# Mutations in an antibody Fv designed against a bacterial ribosome-associated protein

Target, a bacterial ribosome-associated protein: MQTFHLDNHPHVELCDLLKLQGWCDSGAQAKNLIADGQVKVDGVIDTRKRAKIVAGQVVDFAGQQARVVA

Starting Fv, numbered sequentially along each chain: VH: QVQLQQPGAELVQPGTSVRLSCKASGYTFTSEPMHWVKQRPGQGLEWIGEIKPKDGKTNYNEKFKTKATLTVDKSSSTAYMQLSSLTSEDSAVYYCTRADKFPQPHDYWGQGTLVTVSA VL: DIQMTQSPASLSASVGETVTITCRASGNENLDIAWYQQKQGKSPQLLVYNNDDLEDGVPSRFSGSESGTQYSLKINSLQPEDFGSYYCQHNKNGIYTFGSGTKLELK

Co-folded model of the target and the binder:
Amino acid sequence: MQTFHLDNHPHVELCDLLKLQGWCDSGAQAKNLIADGQVKVDGVIDTRKRAKIVAGQVVDFAGQQARVVA
Amino acid sequence: QVQLQQPGAELVQPGTSVRLSCKASGYTFTSEPMHWVKQRPGQGLEWIGEIKPKDGKTNYNEKFKTKATLTVDKSSSTAYMQLSSLTSEDSAVYYCTRADKFPQPHDYWGQGTLVTVSA
Amino acid sequence: DIQMTQSPASLSASVGETVTITCRASGNENLDIAWYQQKQGKSPQLLVYNNDDLEDGVPSRFSGSESGTQYSLKINSLQPEDFGSYYCQHNKNGIYTFGSGTKLELK
């Protein structure tokens, strides 16, 4: 389980999280993977490219998981 | 409201140094990198470098590595850029601009300081 | 460095027209592009980030897109306040690069 720190931001967009976690090369690549249904938020596929992810949520991609924390 | 406050103009002599200031307000100064951008009259934008106010770590465009020195004063929420060995090529508007930590665009800009290097 | 070629360098258009400004990267990577507007005598303002994300408060007539190594800013139904200069920007490996700029002038 990896961790993503919001560092005083109220949320992170799903596509940005994938890029910043090193799971994708760019936000553009992340948007395509999200739209294709390859990403889960709290165990449920989420196709919203710019979904606002807040502290306490867990994001899954390609067998990797990250918990978002404050 | 986020604001980056810069003096409007500096008139300086060739061969000297100048220190430009950028006073930040409306956000946590240490949470976002501060960047500096050069624009010569009638020309485009050039990125000079960045400084992370939390620890003072810098990253420079190689073109400006010996020209510019970036510093911060966390107690006054002020970023500084010193330009050394001034020549006419340094006459330009210099902007400070905040880069959001993510998604990393330059979302707030100062009004710019016009530096004029006079003979 | 990835060189950004921005075109056109200048463009004349009328209020109500739709215009498109492009940036082409010299590499073949998927880039995250930001677009800035700079009105005469003013500082730049962010319009679009991550290729097609609109900054809060920016009118919906602005939109960004990508195709391969080409990145575009489209302005639908130009308004008088839209004339000025436009710059694309990317960052990679901690280095930020601006495009050469496009001056949008009233015809």

All structures and binding outcomes described here came from computational prediction, and none was measured.

1. Introducing lysine in place of VH Pro103, in CDR-H3, gave a large improvement in predicted binding. The proline had only grazed target Asp16, and the lysine lay lightly against both Glu13 and Asp16. A positive charge probably suited this acidic patch, though removing the rigid proline may also have let the loop settle differently. Elsewhere, VL Asp32 gained packing on target Gly27 and VL Tyr49 a hydrogen bond to Arg50, while hydrogen bonds from VH Asp100 to His9 and VL Asn50 to Asp16 were lost. This design became the template, the best so far and the basis for further mutation.

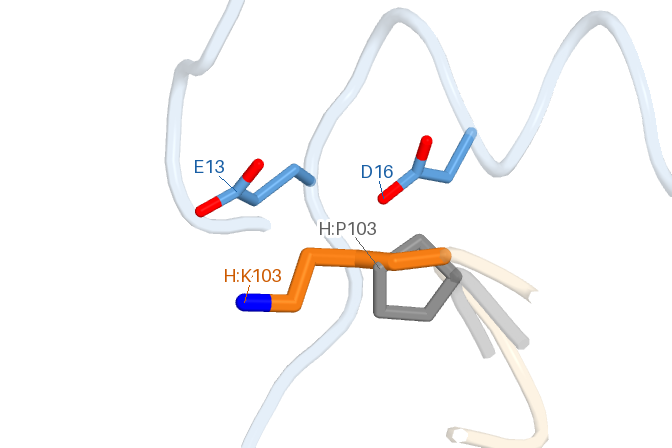
Lysine in place of VH Pro103 near target Glu13 and Asp16, with the old side chain gray, the new one orange and target residues blue. The close-ups each come from a single predicted structure, whose polar contacts are dashed; the discussion ignores those that don't recur across predictions.

2. When aspartate was put in place of VH Phe102, in CDR-H3, predicted binding went down. The phenylalanine had packed against a largely nonpolar patch formed by target Phe4, Leu6, His9, Val12 and Leu20. Aspartate still touched Val12 and Leu20 and hydrogen-bonded to His9, but no longer reached Phe4 or Leu6, and neighboring VH Lys101 lost its salt bridge to target Asp7. A small, charged group was probably a poor substitute for a ring on this surface. The phenylalanine was kept.

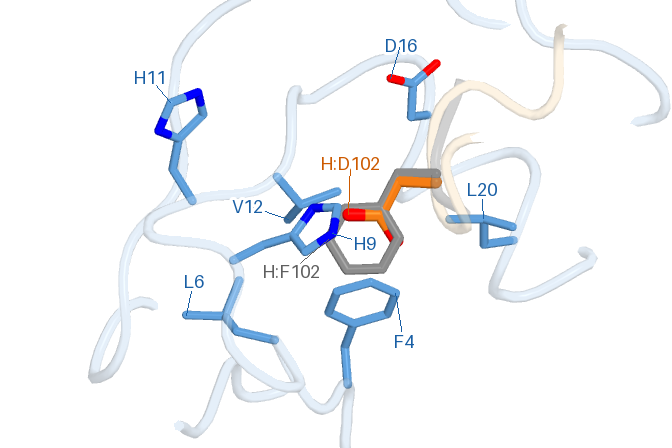
Aspartate in place of VH Phe102, with target Phe4, Leu6, His9, His11, Val12, Asp16 and Leu20.

3. Glycine in place of VH Ser31, in CDR-H1, seemed inconsequential for predicted binding. The serine had only brushed the target loop from Asp7 to His9, whereas the glycine made a backbone hydrogen bond to His9. That bond and a few new VL contacts brought no net benefit, suggesting that little depended on this side chain. The template was unchanged.

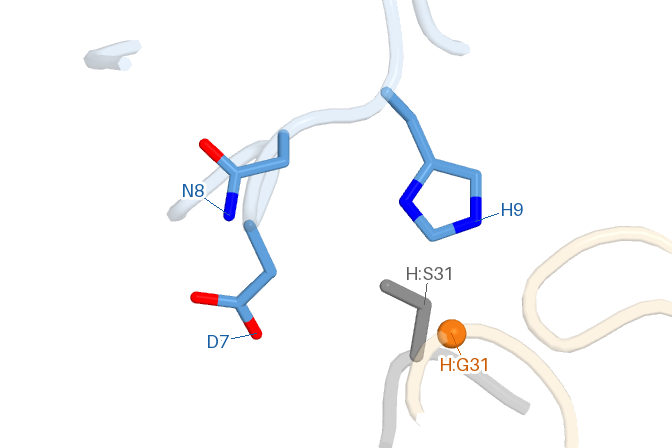
Glycine in place of VH Ser31, beside target Asp7, Asn8 and His9.

4. Introducing tyrosine in place of VL Asn30, in CDR-L1, produced a decline in predicted binding. The asparagine had made glancing contact with target Asp25, Ser26 and Gln29. Tyrosine packed on Gln29, but the hydrogen bond from VL Tyr49 to target Arg50 disappeared. This polar edge may have offered little to a bulky ring, although the contacts did not establish a cause. The mutation was dropped.

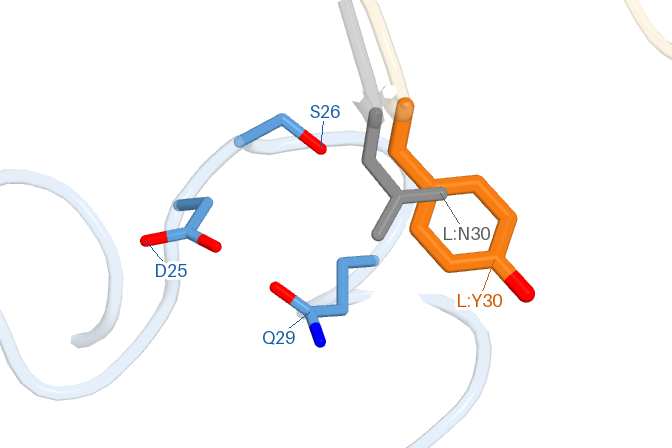
Tyrosine in place of VL Asn30, near target Asp25, Ser26 and Gln29.

5. With leucine in place of VH Lys101, in CDR-H3, predicted binding went up. The lysine had formed a salt bridge with target Asp7 and packed on His9. Leucine kept only the packing, and VL Asn51 came to rest against target Ala28. Nonpolar contact with the histidine ring apparently mattered more here than the ion pair, which can be worth little when exposed to water. This design became the template.

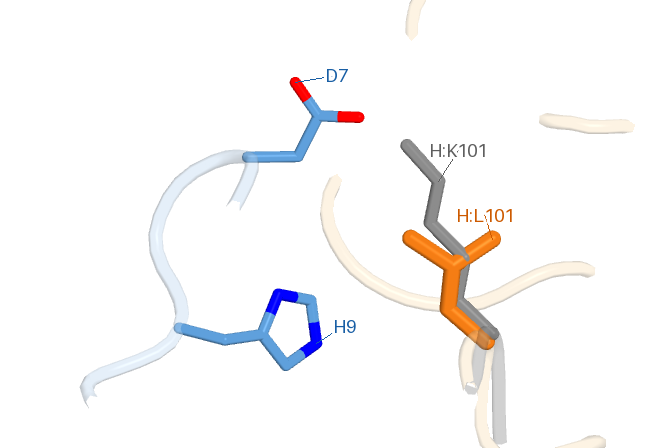
Leucine in place of VH Lys101, with target Asp7 and His9.

6. Serine in place of VL Asp53, in CDR-L2, appeared unfavorable to predicted binding. The aspartate's salt bridge to Lys31, on a target helix, became a neutral hydrogen bond. With target Arg50 also nearby, this basic patch probably favored a negative charge over a hydroxyl. The template kept its aspartate.

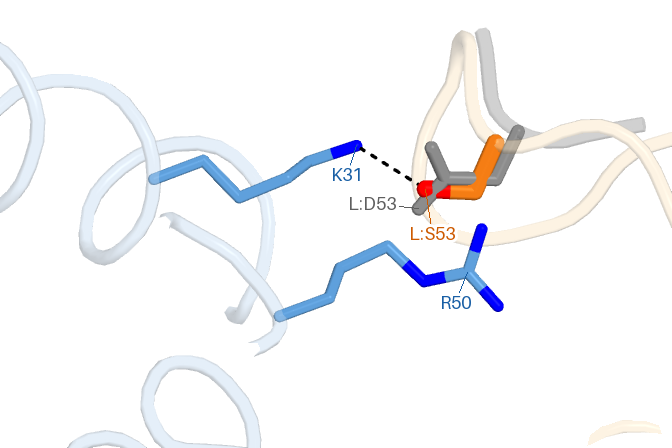
Serine in place of VL Asp53, near target Lys31 and Arg50.

7. Introducing isoleucine in place of VH Thr28, in CDR-H1, gave no real shift in predicted binding. Neither residue made steady contact with the target, which probably explained why exchanging a polar side chain for a nonpolar one mattered so little. The mutation was not carried forward.

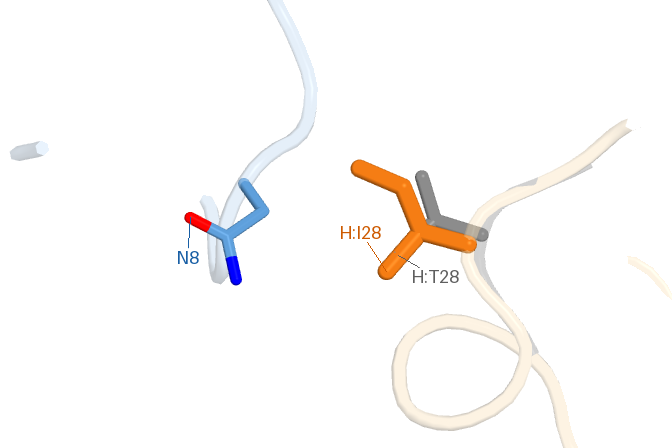
Isoleucine in place of VH Thr28, shown with target Asn8.

8. When aspartate was put in place of VH Glu32, in CDR-H1, computed binding fell. Glutamate had both hydrogen-bonded to target His9 and packed against it. Aspartate, with the same charge but one methylene fewer, kept the bond and lost the packing, so the extra length seemed to be useful. Glutamate was retained.

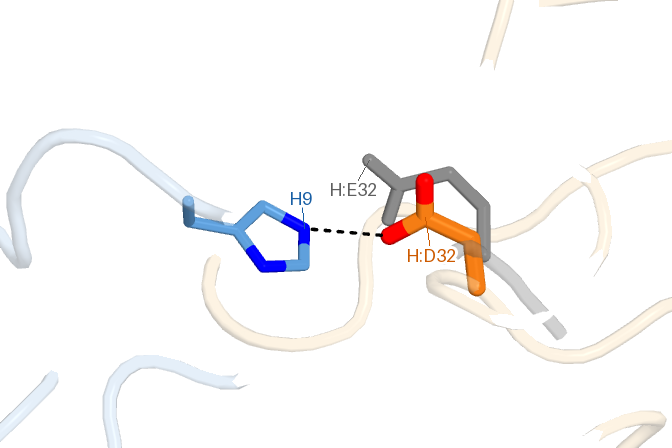
Aspartate in place of VH Glu32, beside target His9.

9. Aspartate in place of VH Glu32, combined with serine in place of VL Asp53, was unfavorable to predicted binding. As in the single mutants, the packing on target His9 and the salt bridge to Lys31 were lost. The serine packed on target Arg50, and VL Tyr49 and Asn50 gained hydrogen bonds to Glu13 and Asp16. However, the template's salt bridges from VH Lys54 to target Asp7 and from VH Lys103 to Glu13 also disappeared. Neither mutation rescued the other, and both were discarded.

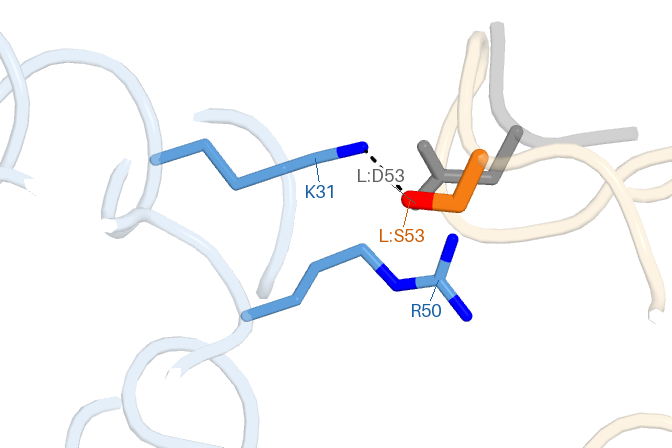
Serine in place of VL Asp53 in the double mutant, with target Lys31 and Arg50.

10. Introducing glutamate in place of VL Asp53 brought a decline in predicted binding. The longer side chain kept the salt bridge to target Lys31 and added both a salt bridge and packing with Arg50, while VL Asn51 lost its contact with target Ala28. The extra ion pair made the result hard to explain, but the added length may have shifted CDR-L2 against the helix. Taken with the serine result, this suggested that both charge and short reach mattered, and aspartate stayed.

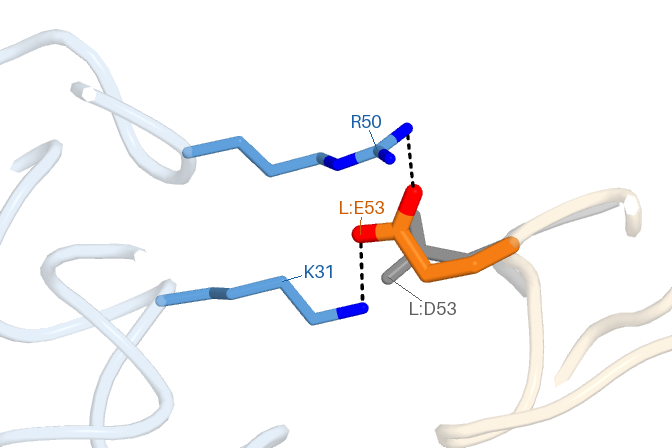
Glutamate in place of VL Asp53, near target Lys31 and Arg50.

11. With isoleucine in place of VH Phe102, predicted binding went down sharply. Isoleucine still packed on target Phe4, His9, Val12 and Leu20, but exchanged Leu6 for the charged Asp16. Elsewhere, VL Tyr49 lost its hydrogen bond to target Arg50 and VL Asp53 gained a salt bridge to it. Since aspartate had also lost Leu6, the patch seemed to need the reach and flat shape of the aromatic ring, and hydrophobicity alone was not enough. The template kept Phe102.

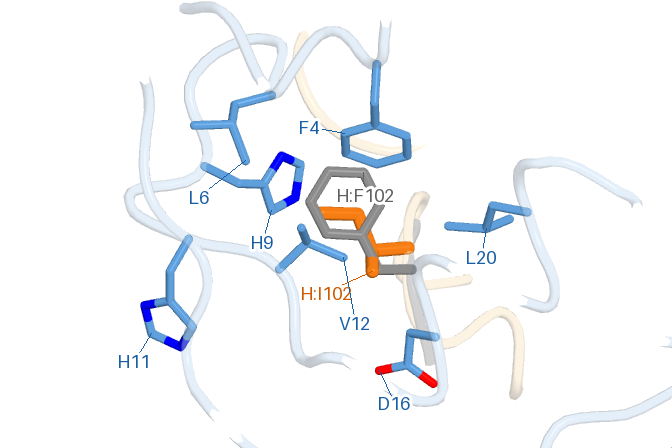
Isoleucine in place of VH Phe102, with target Phe4, Leu6, His9, His11, Val12, Asp16 and Leu20.

12. Asparagine in place of VL Asp32, in CDR-L1, appeared unfavorable to predicted binding. The aspartate had formed a salt bridge with target Lys19, packed on Ser26 and Gly27, and hydrogen-bonded to the backbone of Gly27 and Ala28. Asparagine kept only the Ser26 packing and the Gly27 bond. A carboxylate was probably better suited to pairing with the lysine while accepting bonds from backbone amides at the start of a helix. New hydrogen bonds elsewhere, including from the CDR-H3 backbone to Lys19, did not compensate, and the mutation was dropped.

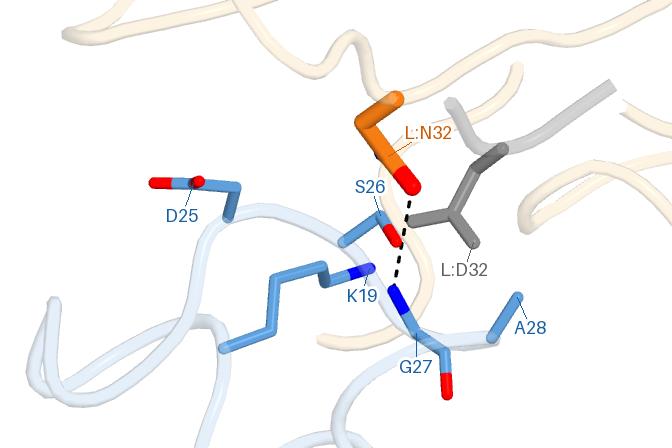
Asparagine in place of VL Asp32, with target Lys19, Asp25, Ser26, Gly27 and Ala28.

13. Introducing valine in place of VH Pro105, in CDR-H3, together with leucine in place of VL Asn91, in CDR-L3, improved predicted binding. Neither proline nor valine made steady contact with the target, and the leucine gave up the asparagine's hydrogen bond to target Lys19 without replacing it. The contacts therefore did not explain the gain, which may have come from loop shape or packing within the Fv. Neither mutation was tested alone, and both entered the template.

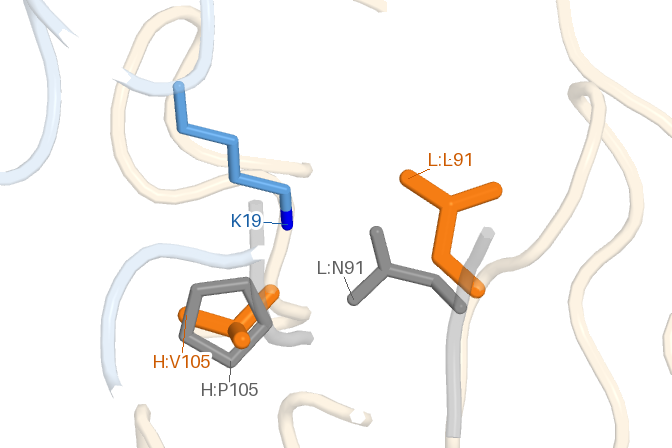
Leucine in place of VL Asn91 and valine in place of VH Pro105, with target Lys19.

14. When glutamine was put in place of VL Tyr49, a framework residue, predicted binding stayed flat. In this template the tyrosine only skimmed target Glu13 and Arg50, and glutamine skimmed Arg50 alone. The ring apparently contributed little, and the template was left as it was.

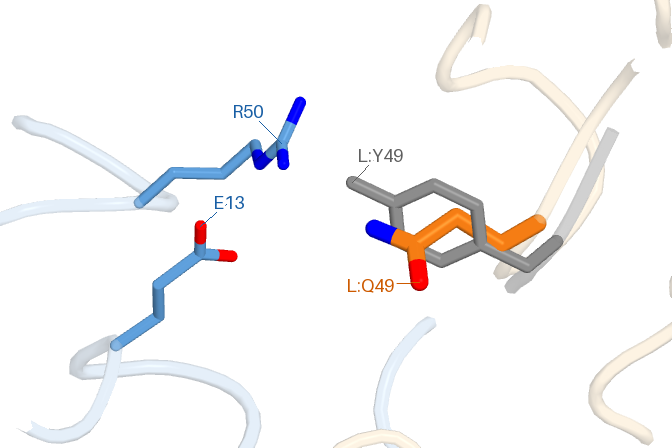
Glutamine in place of VL Tyr49, near target Glu13 and Arg50.

15. Tyrosine in place of VL Asp52, in CDR-L2, was strongly unfavorable to predicted binding. It traded a salt bridge with target Lys31 for packing on Ala28. The backbone hydrogen bond from VL Asn50 to Lys31 was also lost, as was the packing of VH Glu32 on target His9. Losing the charge and adding bulk probably disturbed how the Fv sat on the target. Aspartate was retained.

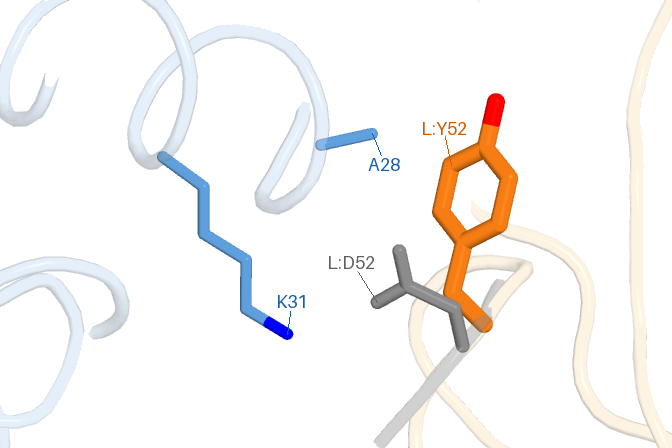
Tyrosine in place of VL Asp52, with target Ala28 and Lys31.

16. Introducing serine in place of VL Asp53, this time in the template carrying VH Val105 and VL Leu91, lowered predicted binding. The aspartate had packed on target Lys31 and formed a salt bridge with it, whereas serine hydrogen-bonded to Lys31 and packed on Arg50. VL Tyr49 gained a hydrogen bond to target Glu13, but VH Lys54 lost its salt bridge to Asp7. The preference for aspartate held in this background too, and the template was unchanged.

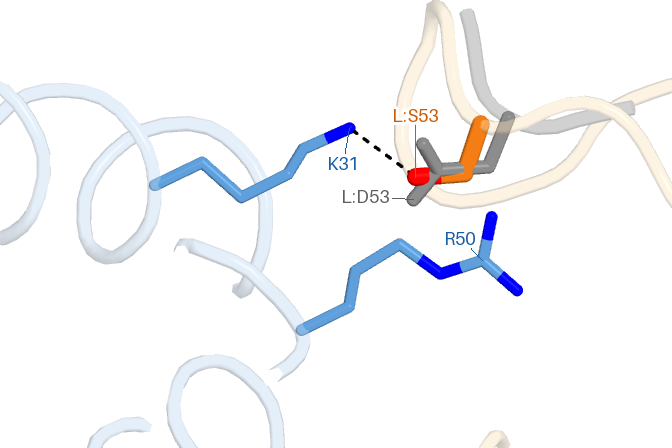
Serine in place of VL Asp53 in the updated template, near target Lys31 and Arg50.

17. With histidine in place of VL Tyr49, computed binding stayed about level. Like glutamine, histidine made only faint contact with target Arg50 and lost the tyrosine's light touch on Glu13, again suggesting a tolerant, peripheral position. The mutation was not adopted.

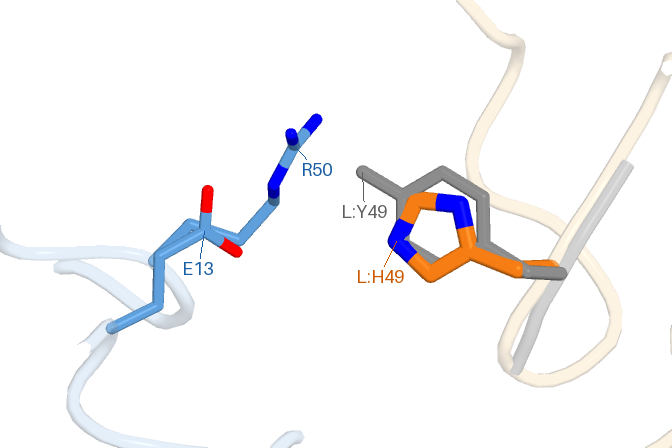
Histidine in place of VL Tyr49, near target Glu13 and Arg50.

The best design overall was design 13, which carried VH Leu101, Lys103 and Val105 and VL Leu91. It was predicted to bind far better than the starting Fv, and its interface was modelled with confidence.

Final sequence: VH: QVQLQQPGAELVQPGTSVRLSCKASGYTFTSEPMHWVKQRPGQGLEWIGEIKPKDGKTNYNEKFKTKATLTVDKSSSTAYMQLSSLTSEDSAVYYCTRADLFKQVHDYWGQGTLVTVSA VL: DIQMTQSPASLSASVGETVTITCRASGNENLDIAWYQQKQGKSPQLLVYNNDDLEDGVPSRFSGSESGTQYSLKINSLQPEDFGSYYCQHLKNGIYTFGSGTKLELK

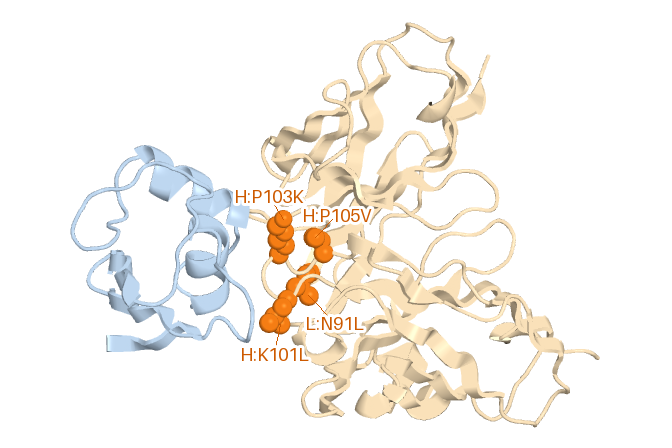
The final complex, with the target pale blue, the Fv pale orange and side chains that differ from the start as orange spheres.

Against this target, the predictions favored an aromatic ring at VH 102, covering target Phe4, Leu6, His9, Val12 and Leu20. Beside it, target His9 was best served by leucine at VH 101 and the full length of glutamate at VH 32. Lysine was preferred to proline at VH 103, near target Glu13 and Asp16, and VH Lys54 paired with Asp7 in the final model. VH Val105 and VL Leu91 were favored as a pair, without steady target contact.

On the VL side, the predictions favored short acidic side chains: Asp32 against target Lys19 and the backbone of Gly27 and Ala28, and Asp52 and Asp53 against Lys31. The substitutions tried at VH 28, VH 31 and VL 49 made little difference. The changes to avoid, by these predictions, were replacing the VH Phe102 ring, shortening VH Glu32, neutralizing any of the three VL aspartates, lengthening VL Asp53, and placing tyrosine at VL 30 or 52.